Substitutions in a nanobody designed against a YgaB family protein

Target, a YgaB family protein from Bacillus alveayuensis (possibly one domain of it): MQSRFDQLVREQLATMEKLLFIQGEMERCQQLQTLLQDDEMIQEVESQISEMRQQLHNIQKTFERQTEEVIKTYQLEHI

Starting nanobody, numbered sequentially along the chain: DVQLVESGGGLVQPGGSLRLSCAASESTINFAVMAWYRQGPGEQRELVAVILLGGRIAYADSVKGRFTISRDNAKNMVYLLMSNLRPEDTAVYYCNRDPNGPWGQGTQVTVSS

Folding the sequences together gives this model.
């Protein structure tokens, strides 16, 4: 069984991987926007970017909370 | 880098159908935004279809109702099913995830009357 600290670090790393994936995909969608001519494509891509921005905001908050827990757990386990 | 290889092009008569395939060298295209582009003789490359996160799909007006983009994540494949083809669909077709490149060799589709 993993320690509480190890579990929190693994969760934090998973959150970082999600963050990096969504950031990369948002950047690619923003680059795609320069090529769009069709109104429906424009609307779908803009909606996707808006959803990604919200996901990034939520993931960043989760990462911040996880960072606080990792620090607290490290301090408790290394008295 | 992911390598993307297009295939499935060929010569067809107007009204015909083809299925293009985009094979990825790695699973990194799974769940990612993927698109099909085409470039006709002497023309700029244009976007024809995109599959977005969560499976949302959009098409250029010129192909709407005739082309279908899809993906098979188990096989690392993205497809473009083209039906009711017209001479103006003649182009080299490319798949890509990064619109700044790099670009593959593409697959030639020729619709001759």
């Amino acid at each position: 069984m993993q320690s509480r600290f190890d579990q929190l670090v693994r969760e934090q790393l998973a959150t970082m991987e999600k963050l990096l994936f969504i950031q990369g995909e948002m950047e690619r969608c923003q680059q795609l926007q320069t090529l769009l001519q069709d109104d429906e494509m424009i609307q779908e891509v803009e909606s996707q970017i808006s959803e990604m921005r919200q996901q990034l905001h939520n993931i960043q908050k989760t990462f911040e909370r996880q960072t606080e827990e990792v620090i607290k757990t490290y301090q408790l386990e290394h008295i | 880098d992911v390598q993307l290889v297009e295939s499935g092009g060929g010569l067809v008569q107007p009204g015909g159908s083809l299925r293009l395939s985009c094979a990825a060298s790695e699973s990194t295209i799974n769940f990612a935004v993927m698109a099909w582009y085409r470039q006709g003789p002497g023309e700029q490359r244009e976007l024809v279809a995109v599959i977005l996160l969560g499976g949302r799909i959009a098409y250029a007006d010129s192909v709407k109702g005739r082309f279908t983009i899809s993906r098979d994540n188990a096989k690392n494949m993205v497809y473009l099913l083209m039906s009711n083809l017209r001479p103006e669909d003649t182009a080299v077709y490319y798949c890509n995830r990064d619109p700044n490149g790099p670009w593959g060799q593409g697959t030639q589709v020729t619709v001759s009357s």

All structures and effects on binding described here were predicted by computer, and none was measured.

1. R56E, in CDR2, was predicted to be severely damaging. The binder's Arg56 had formed salt bridges with the target's Glu44 and Glu51, along with hydrogen bonds to Ser47 and the Glu44 backbone. With glutamate there, the nanobody could not be placed on the target with any confidence. A negative charge facing this acidic stretch of helix probably turned attraction into repulsion, and the starting design was kept.

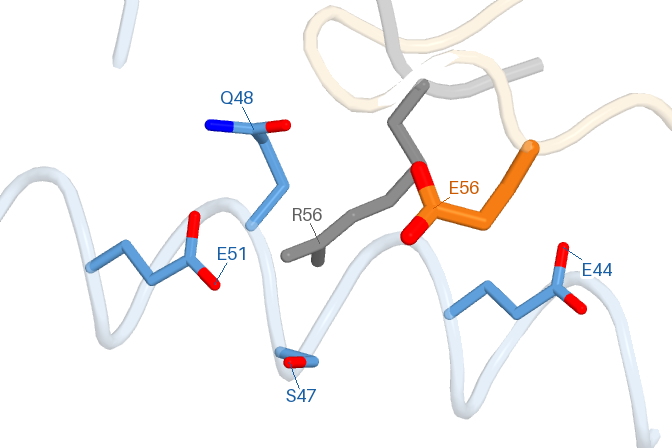
R56E near the target's Glu44, Ser47, Gln48 and Glu51, with the old side chain in gray, the new one in orange and target residues in blue. Dashes in these pictures mark polar contacts in a single prediction; some don't hold up in repeat predictions, and the text doesn't count them.

2. R97Y, in CDR3, left predicted affinity about where it was. Arg97 had made a salt bridge with the target's Glu25 but also lay close to its positively charged Arg28. Tyrosine gave up the salt bridge and instead lay against Arg28 and hydrogen-bonded to it. The lost attraction may have been balanced by the new contact and the relief of repulsion. The substitution was not carried forward.

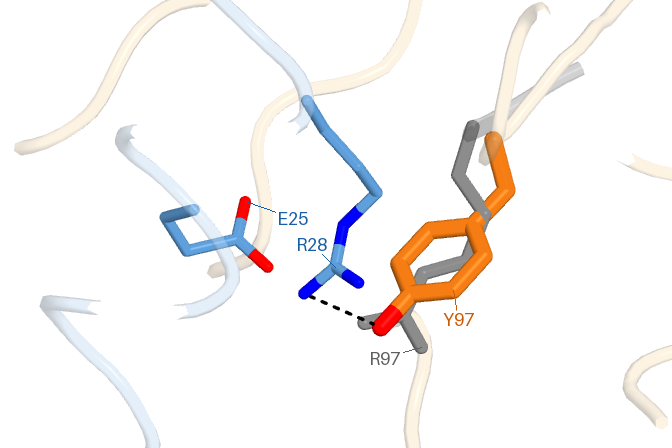
R97Y with the target's Glu25 and Arg28.

3. V33I, in CDR1, was predicted to be tolerated, with no real gain. Like valine, isoleucine touched the target's Cys29 and made a backbone hydrogen bond to Glu25, and its larger side chain also rested against Glu25. Elsewhere, hydrogen bonds to the target's Ser47 and Gln31 disappeared. The site apparently had room for an extra carbon without needing it, so Val33 stayed.

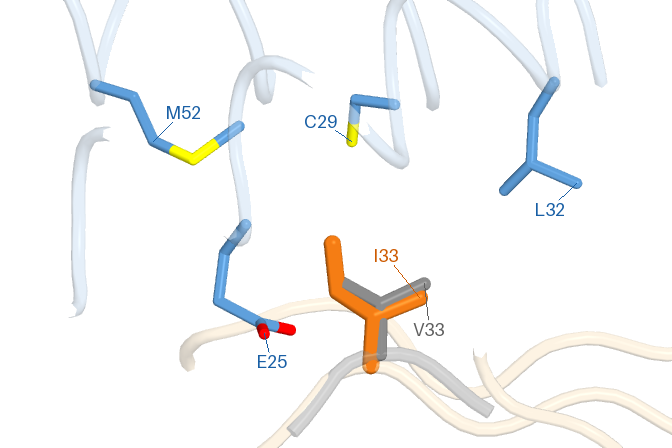
Position 33 in the V33I mutant, beside the target's Glu25, Cys29, Leu32 and Met52.

4. I57N, in CDR2, was predicted to strengthen binding. Ile57 had no consistent contact with the target, and asparagine only grazed the target's Glu40 and Glu44. The binder's Asp61 and Lys64 settled against the target's Asp38 and Glu40, respectively, while its Leu53 and Arg56 lost some packing. These contacts did not clearly explain the gain, which may have come indirectly through the shape of the loop. This mutant became the best design so far.

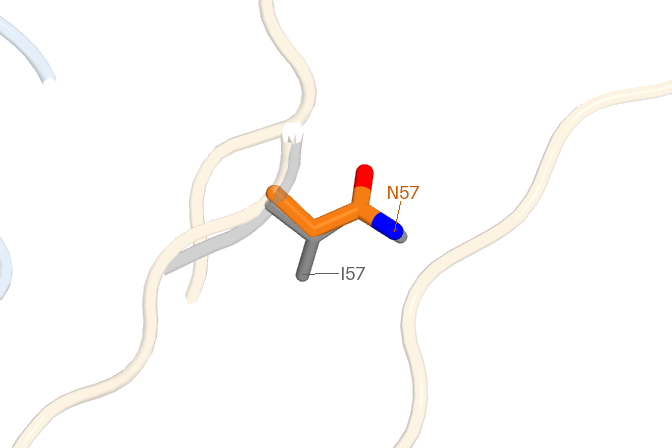
I57N, with no target residue close enough to be drawn.

5. With A58F, in CDR2, predicted affinity fell sharply. The small Ala58 had fitted against the target's Met41 and Glu44. Phenylalanine reached Leu36, Met41 and Val45 on the target, seemingly good hydrophobic partners, but the binder's Leu47, Leu52 and Leu53 lost their respective contacts with Met41, Gln48 and Met52. The ring probably took up too much space and disturbed the fit of the surrounding leucines. Alanine was retained.

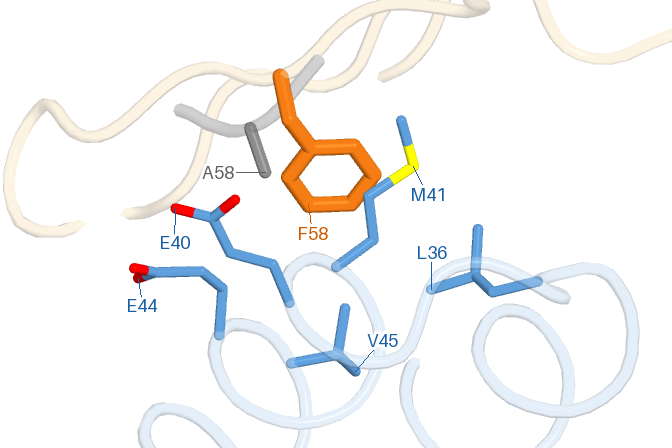
A58F among the target's Leu36, Glu40, Met41, Glu44 and Val45.

6. L52I in CDR2 and R97P in CDR3 were together predicted to destabilize the complex greatly. Ile52 kept leucine's contacts with the target's Glu44, Val45 and Gln48 and added Met41, while Pro97 still touched the target's Arg28 but had no salt bridge to Glu25. The nanobody shifted on the target, and the backbone hydrogen bonds from its Val33 to Glu25 and its Leu53 to Gln48 were lost. Either proline's backbone constraint or isoleucine's different branching could have been responsible, and neither was kept.

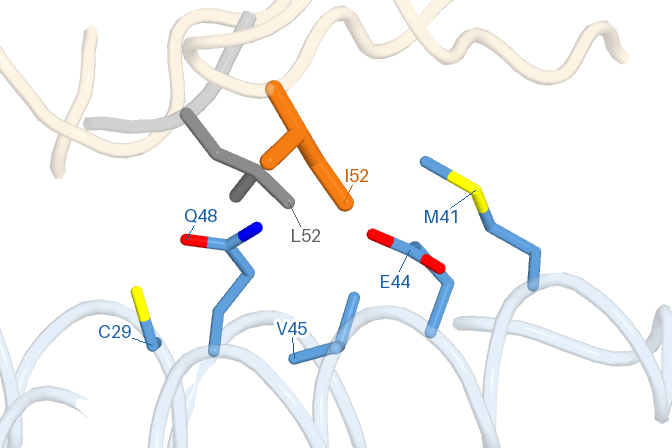
L52I with the target's Cys29, Met41, Glu44, Val45 and Gln48.

7. A32G, in CDR1, was predicted to be advantageous. Alanine had only brushed the target's Glu25, and glycine made similarly faint contact with Phe21 and Glu25. The clearer changes were elsewhere, as the binder's Leu53 regained its contact with Glu25 and its Pro99 met the target's Leu35. Removing the methyl group, or freeing the backbone, may have let the loops sit more snugly. Gly32 joined Asn57 in the best design so far.

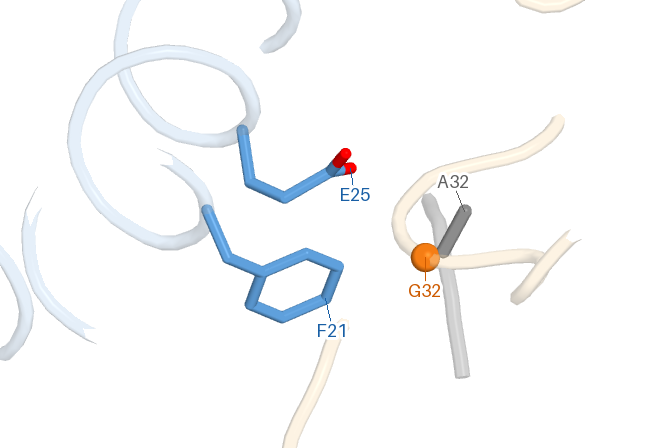
A32G next to the target's Phe21 and Glu25.

8. Predicted binding was stronger with Y59R in CDR2 and P99I in CDR3. Arg59, like the tyrosine before it, stayed at the margin, now near the target's Glu40 and Met41. Ile99 preserved proline's contacts with the target's Gln31 and Leu35 and added a backbone hydrogen bond to Gln31. The binder's Tyr37 and Val50 also gained contacts with the target's Leu35 and Leu32, respectively, and the Arg97 backbone bonded to Arg28. Replacing proline frees a backbone NH, and arginine suits an acidic neighborhood, but the contributions could not be separated. Both substitutions entered the best design so far.

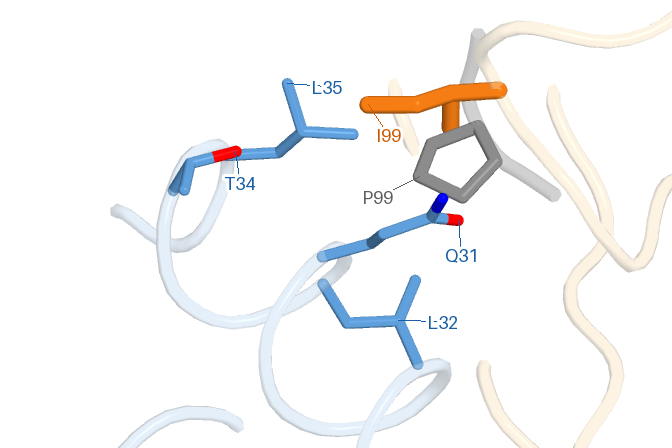
P99I alongside the target's Gln31, Leu32, Thr34 and Leu35.

9. F31N, in CDR1, had little effect on predicted affinity. Phe31 had made no lasting contact with the target, and asparagine came only just within reach of the target's Phe21. Since a large aromatic residue could be exchanged for a small polar one, this side chain probably contributed little to the interface. The design kept Phe31.

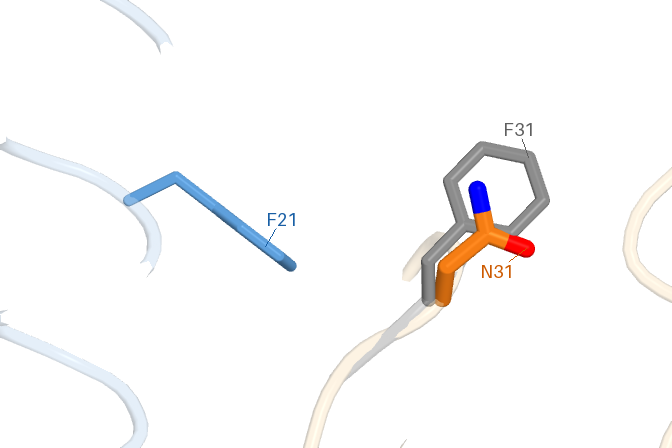
F31N near the target's Phe21.

10. The conservative CDR2 substitution R59K was predicted to be neutral. Lysine, like arginine, made only glancing contact with the target's Glu40 and Met41, and no other contacts changed. Both residues are long and positively charged, so the result suggested that arginine's particular head group was unnecessary, without showing whether the charge mattered. Arg59 remained.

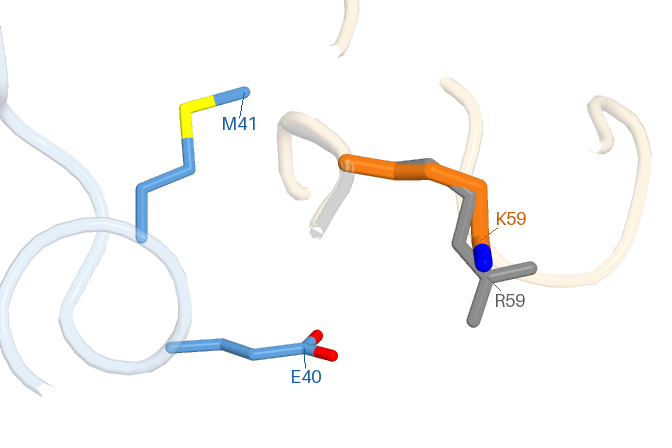
R59K beside the target's Glu40 and Met41.

11. L52G was predicted to weaken binding drastically. Leu52 had nestled against the target's Glu44, Val45 and Gln48, whereas glycine retained only a trace of contact with Gln48. Nearby contacts rearranged, and the binder's Val33 lost its backbone hydrogen bond to the target's Glu25. Leucine probably filled a space over Val45 and the nonpolar stems of the neighboring polar side chains, which glycine left empty. The mutant was discarded.

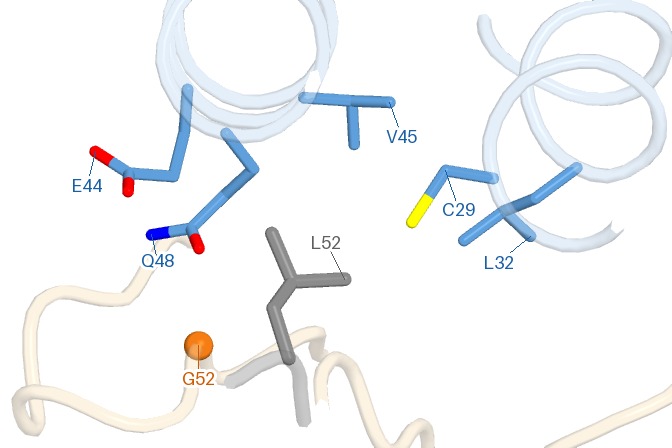
L52G facing the target's Cys29, Leu32, Glu44, Val45 and Gln48.

12. Shortening the side chain with I99V was predicted to be tolerated. Valine still contacted the target's Gln31 and Leu35 and added Leu32, though the backbone hydrogen bond to Gln31 was lost. The binder's Asp98 traded its own hydrogen bond to Gln31 for a salt bridge with the target's Arg28. Either branched hydrophobic residue seemed to suit this leucine-rich patch, and with nothing gained, Ile99 was retained.

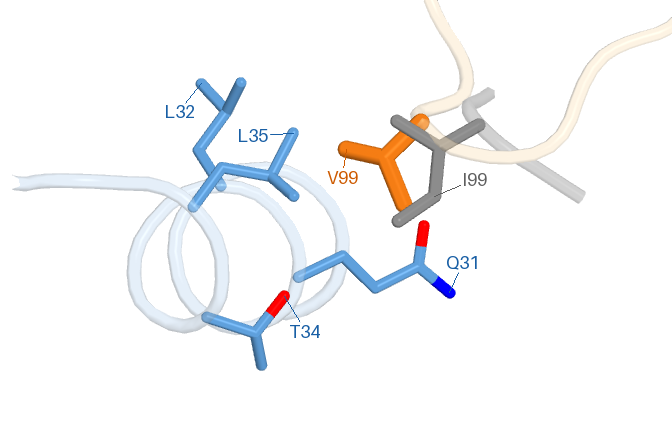
I99V with the target's Gln31, Leu32, Thr34 and Leu35.

13. Predicted binding was essentially unchanged by D98Y, in CDR3. Aspartate had hydrogen-bonded to the target's Gln31, while tyrosine rested against the target's Arg28 and hydrogen-bonded there instead. The binder's Arg97 and Ile99 lost their backbone hydrogen bonds to Arg28 and Gln31, respectively. An aromatic ring is a reasonable partner for arginine, but the gains and losses apparently canceled, and the substitution was dropped.

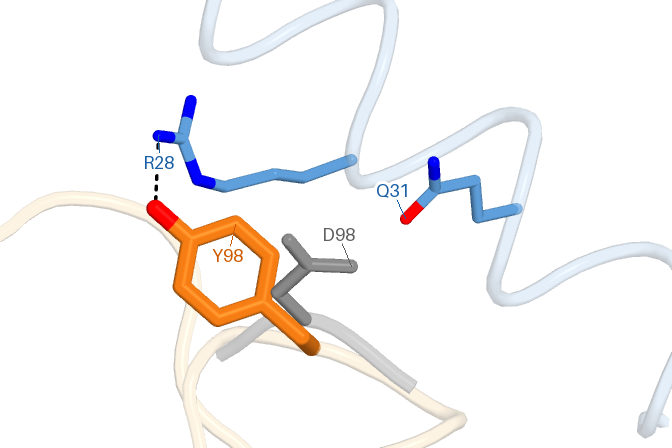
D98Y near the target's Arg28 and Gln31.

14. F31T in CDR1, combined with A58G in CDR2, was predicted to be tolerated. Thr31 only skimmed the target's Phe21. Ala58 had sat against the target's Glu40, Met41 and Glu44, and glycine kept just slight contact with Glu40 and Met41. Meanwhile the binder's Val50 reached Met41, and its Arg59 replaced Lys64 in the salt bridge to Glu40. Set beside A58F, this suggested that position 58 coped better with losing bulk than with gaining it. Neither substitution was adopted.

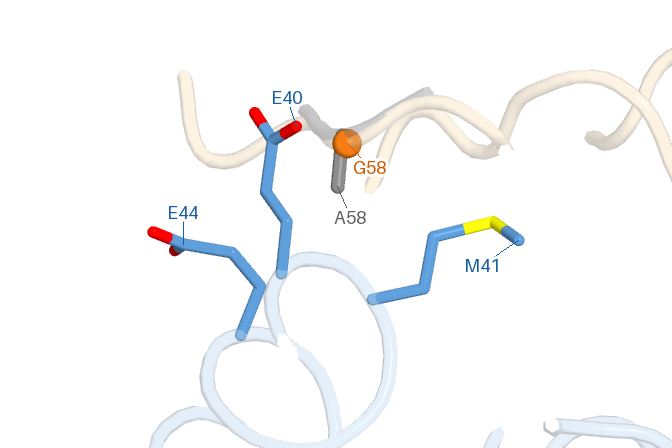
A58G opposite the target's Glu40, Met41 and Glu44.

15. Predicted affinity fell when R97F and N100D were made together in CDR3. Phe97 kept the side-chain contact and backbone hydrogen bond with the target's Arg28 but could not form the salt bridge to Glu25. Asn100 had lightly touched the target's Gln31, whereas Asp100 had no regular partner. Because R97Y had been tolerated in the starting design, the missing salt bridge was not an obvious explanation by itself. The absent hydroxyl, the added negative charge or the changed background might also have mattered. The pair was not kept.

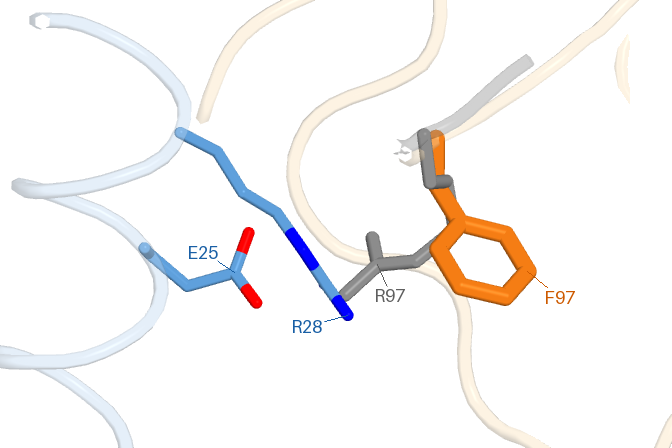
R97F with the target's Glu25 and Arg28.

16. D98E was predicted to make no appreciable difference to binding. The longer acidic side chain formed a salt bridge with the target's Arg28 in place of aspartate's hydrogen bond to Gln31. However, the binder's Ile99 lost its backbone bond to Gln31, and its Tyr37 lost contact with the target's Leu35. As with D98Y, engaging Arg28 appeared to exchange one set of interactions for another, so Asp98 stayed.

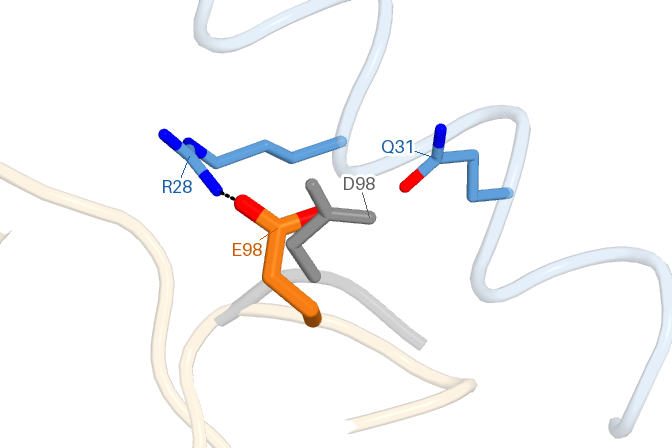
D98E beside the target's Arg28 and Gln31.

17. The CDR2 pair L53V and N57E was predicted to destabilize the complex. Val53 kept leucine's contacts with the target's Glu25, Gln48 and Met52, including the backbone hydrogen bond to Gln48, but no longer reached Phe21. Glu57 lay at the edge of the interface near the target's Glu40, and the binder's Arg56 lost its packing against Ser47 and Gln48. Reduced hydrophobic coverage and an acid placed near another acid were both plausible causes. The design retained Leu53 and Asn57.

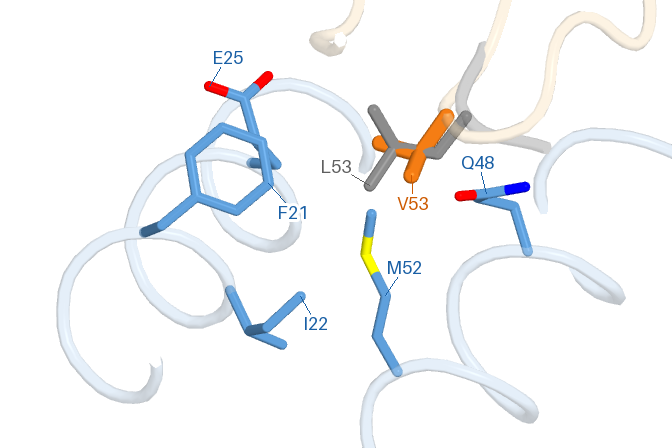
L53V among the target's Phe21, Ile22, Glu25, Gln48 and Met52.

18. Predicted binding was much weaker with L52N. Although close to leucine in size, asparagine lost the contacts with the target's Val45 and Gln48 and scarcely reached Glu44. The binder's Leu53 also lost contact with the target's Glu25. Together with L52G, this suggested that the site needed nonpolar bulk, which a polar amide could not supply. Leu52 was kept.

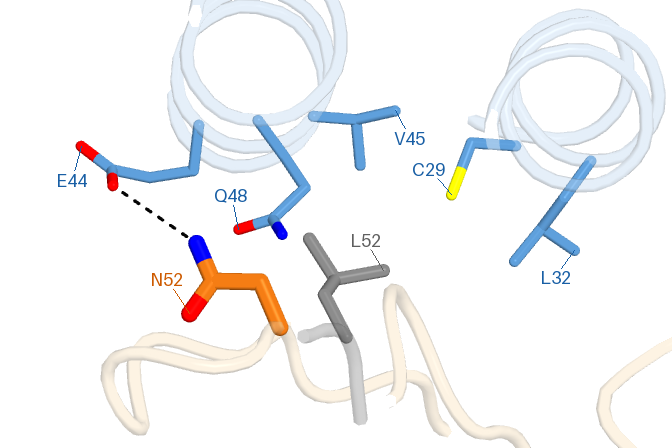
L52N with the target's Cys29, Leu32, Glu44, Val45 and Gln48.

19. V33T in CDR1 and G55D in CDR2 were jointly predicted to be damaging. Thr33 kept the backbone hydrogen bond to the target's Glu25 and added another to the same residue, but lost valine's contact with Cys29. Neither glycine nor aspartate at position 55 engaged the target steadily, yet the nearby Leu53 lost its hold on the target's Gln48, and Leu52 came away from Glu44. Threonine's polarity may have suited Cys29 poorly, or aspartate may have altered CDR2 and brought unwanted charge toward an acidic surface. Neither substitution was carried forward.

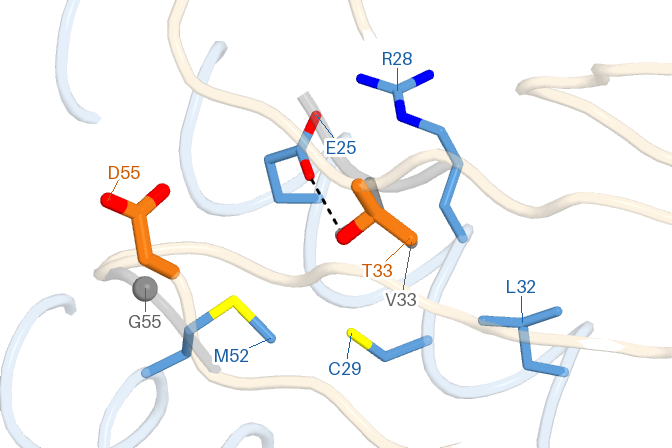
The V33T and G55D mutant, shown with the target's Glu25, Arg28, Cys29, Leu32 and Met52.

The best design overall was the mutant from paragraph 8, carrying A32G, I57N, Y59R and P99I. It had a confidently modelled interface and was predicted to bind far more strongly than the starting nanobody.

Final sequence: DVQLVESGGGLVQPGGSLRLSCAASESTINFGVMAWYRQGPGEQRELVAVILLGGRNARADSVKGRFTISRDNAKNMVYLLMSNLRPEDTAVYYCNRDINGPWGQGTQVTVSS

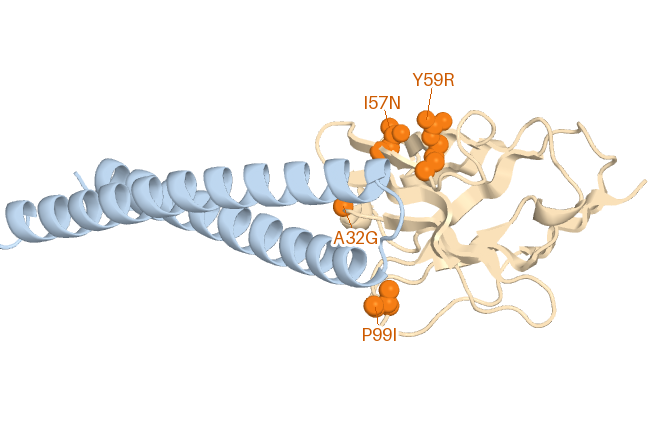
The whole final complex, with the target in pale blue, the binder in pale orange and the side chains that differ from the start as orange spheres.

Against this target, the predictions favored a hydrophobic CDR2 flanked by positive charge. The clearest preferences in the binder were for leucine at 52, over the target's Val45 and Gln48, arginine at 56, facing Glu44 and Glu51, and a small residue at 58, against Met41. The binder's Leu53 extended the nonpolar surface to the target's Phe21 and Met52, while its Tyr37, Leu47 and Val50 covered Leu35, Met41 and Leu32, and its Lys64 paired with Glu40, though none of these was tested alone.

In the other loops, the predictions supported valine or isoleucine both at 33, by the target's Glu25 and Cys29, and at 99, by Gln31 and Leu35. Position 97 accepted arginine or, in the starting design, tyrosine beside Glu25 and Arg28, and positions 31 and 98 were permissive. Gly32 and Asn57 each raised predicted affinity despite minimal direct contact.

The predictions argued most strongly against an acid at 56, a bulky ring at 58, and glycine or a polar residue at 52. Acids at 55, 57 or 100 and proline at 97 also appeared in mutants with weaker predicted binding, but always alongside another substitution, so the case against them was less certain.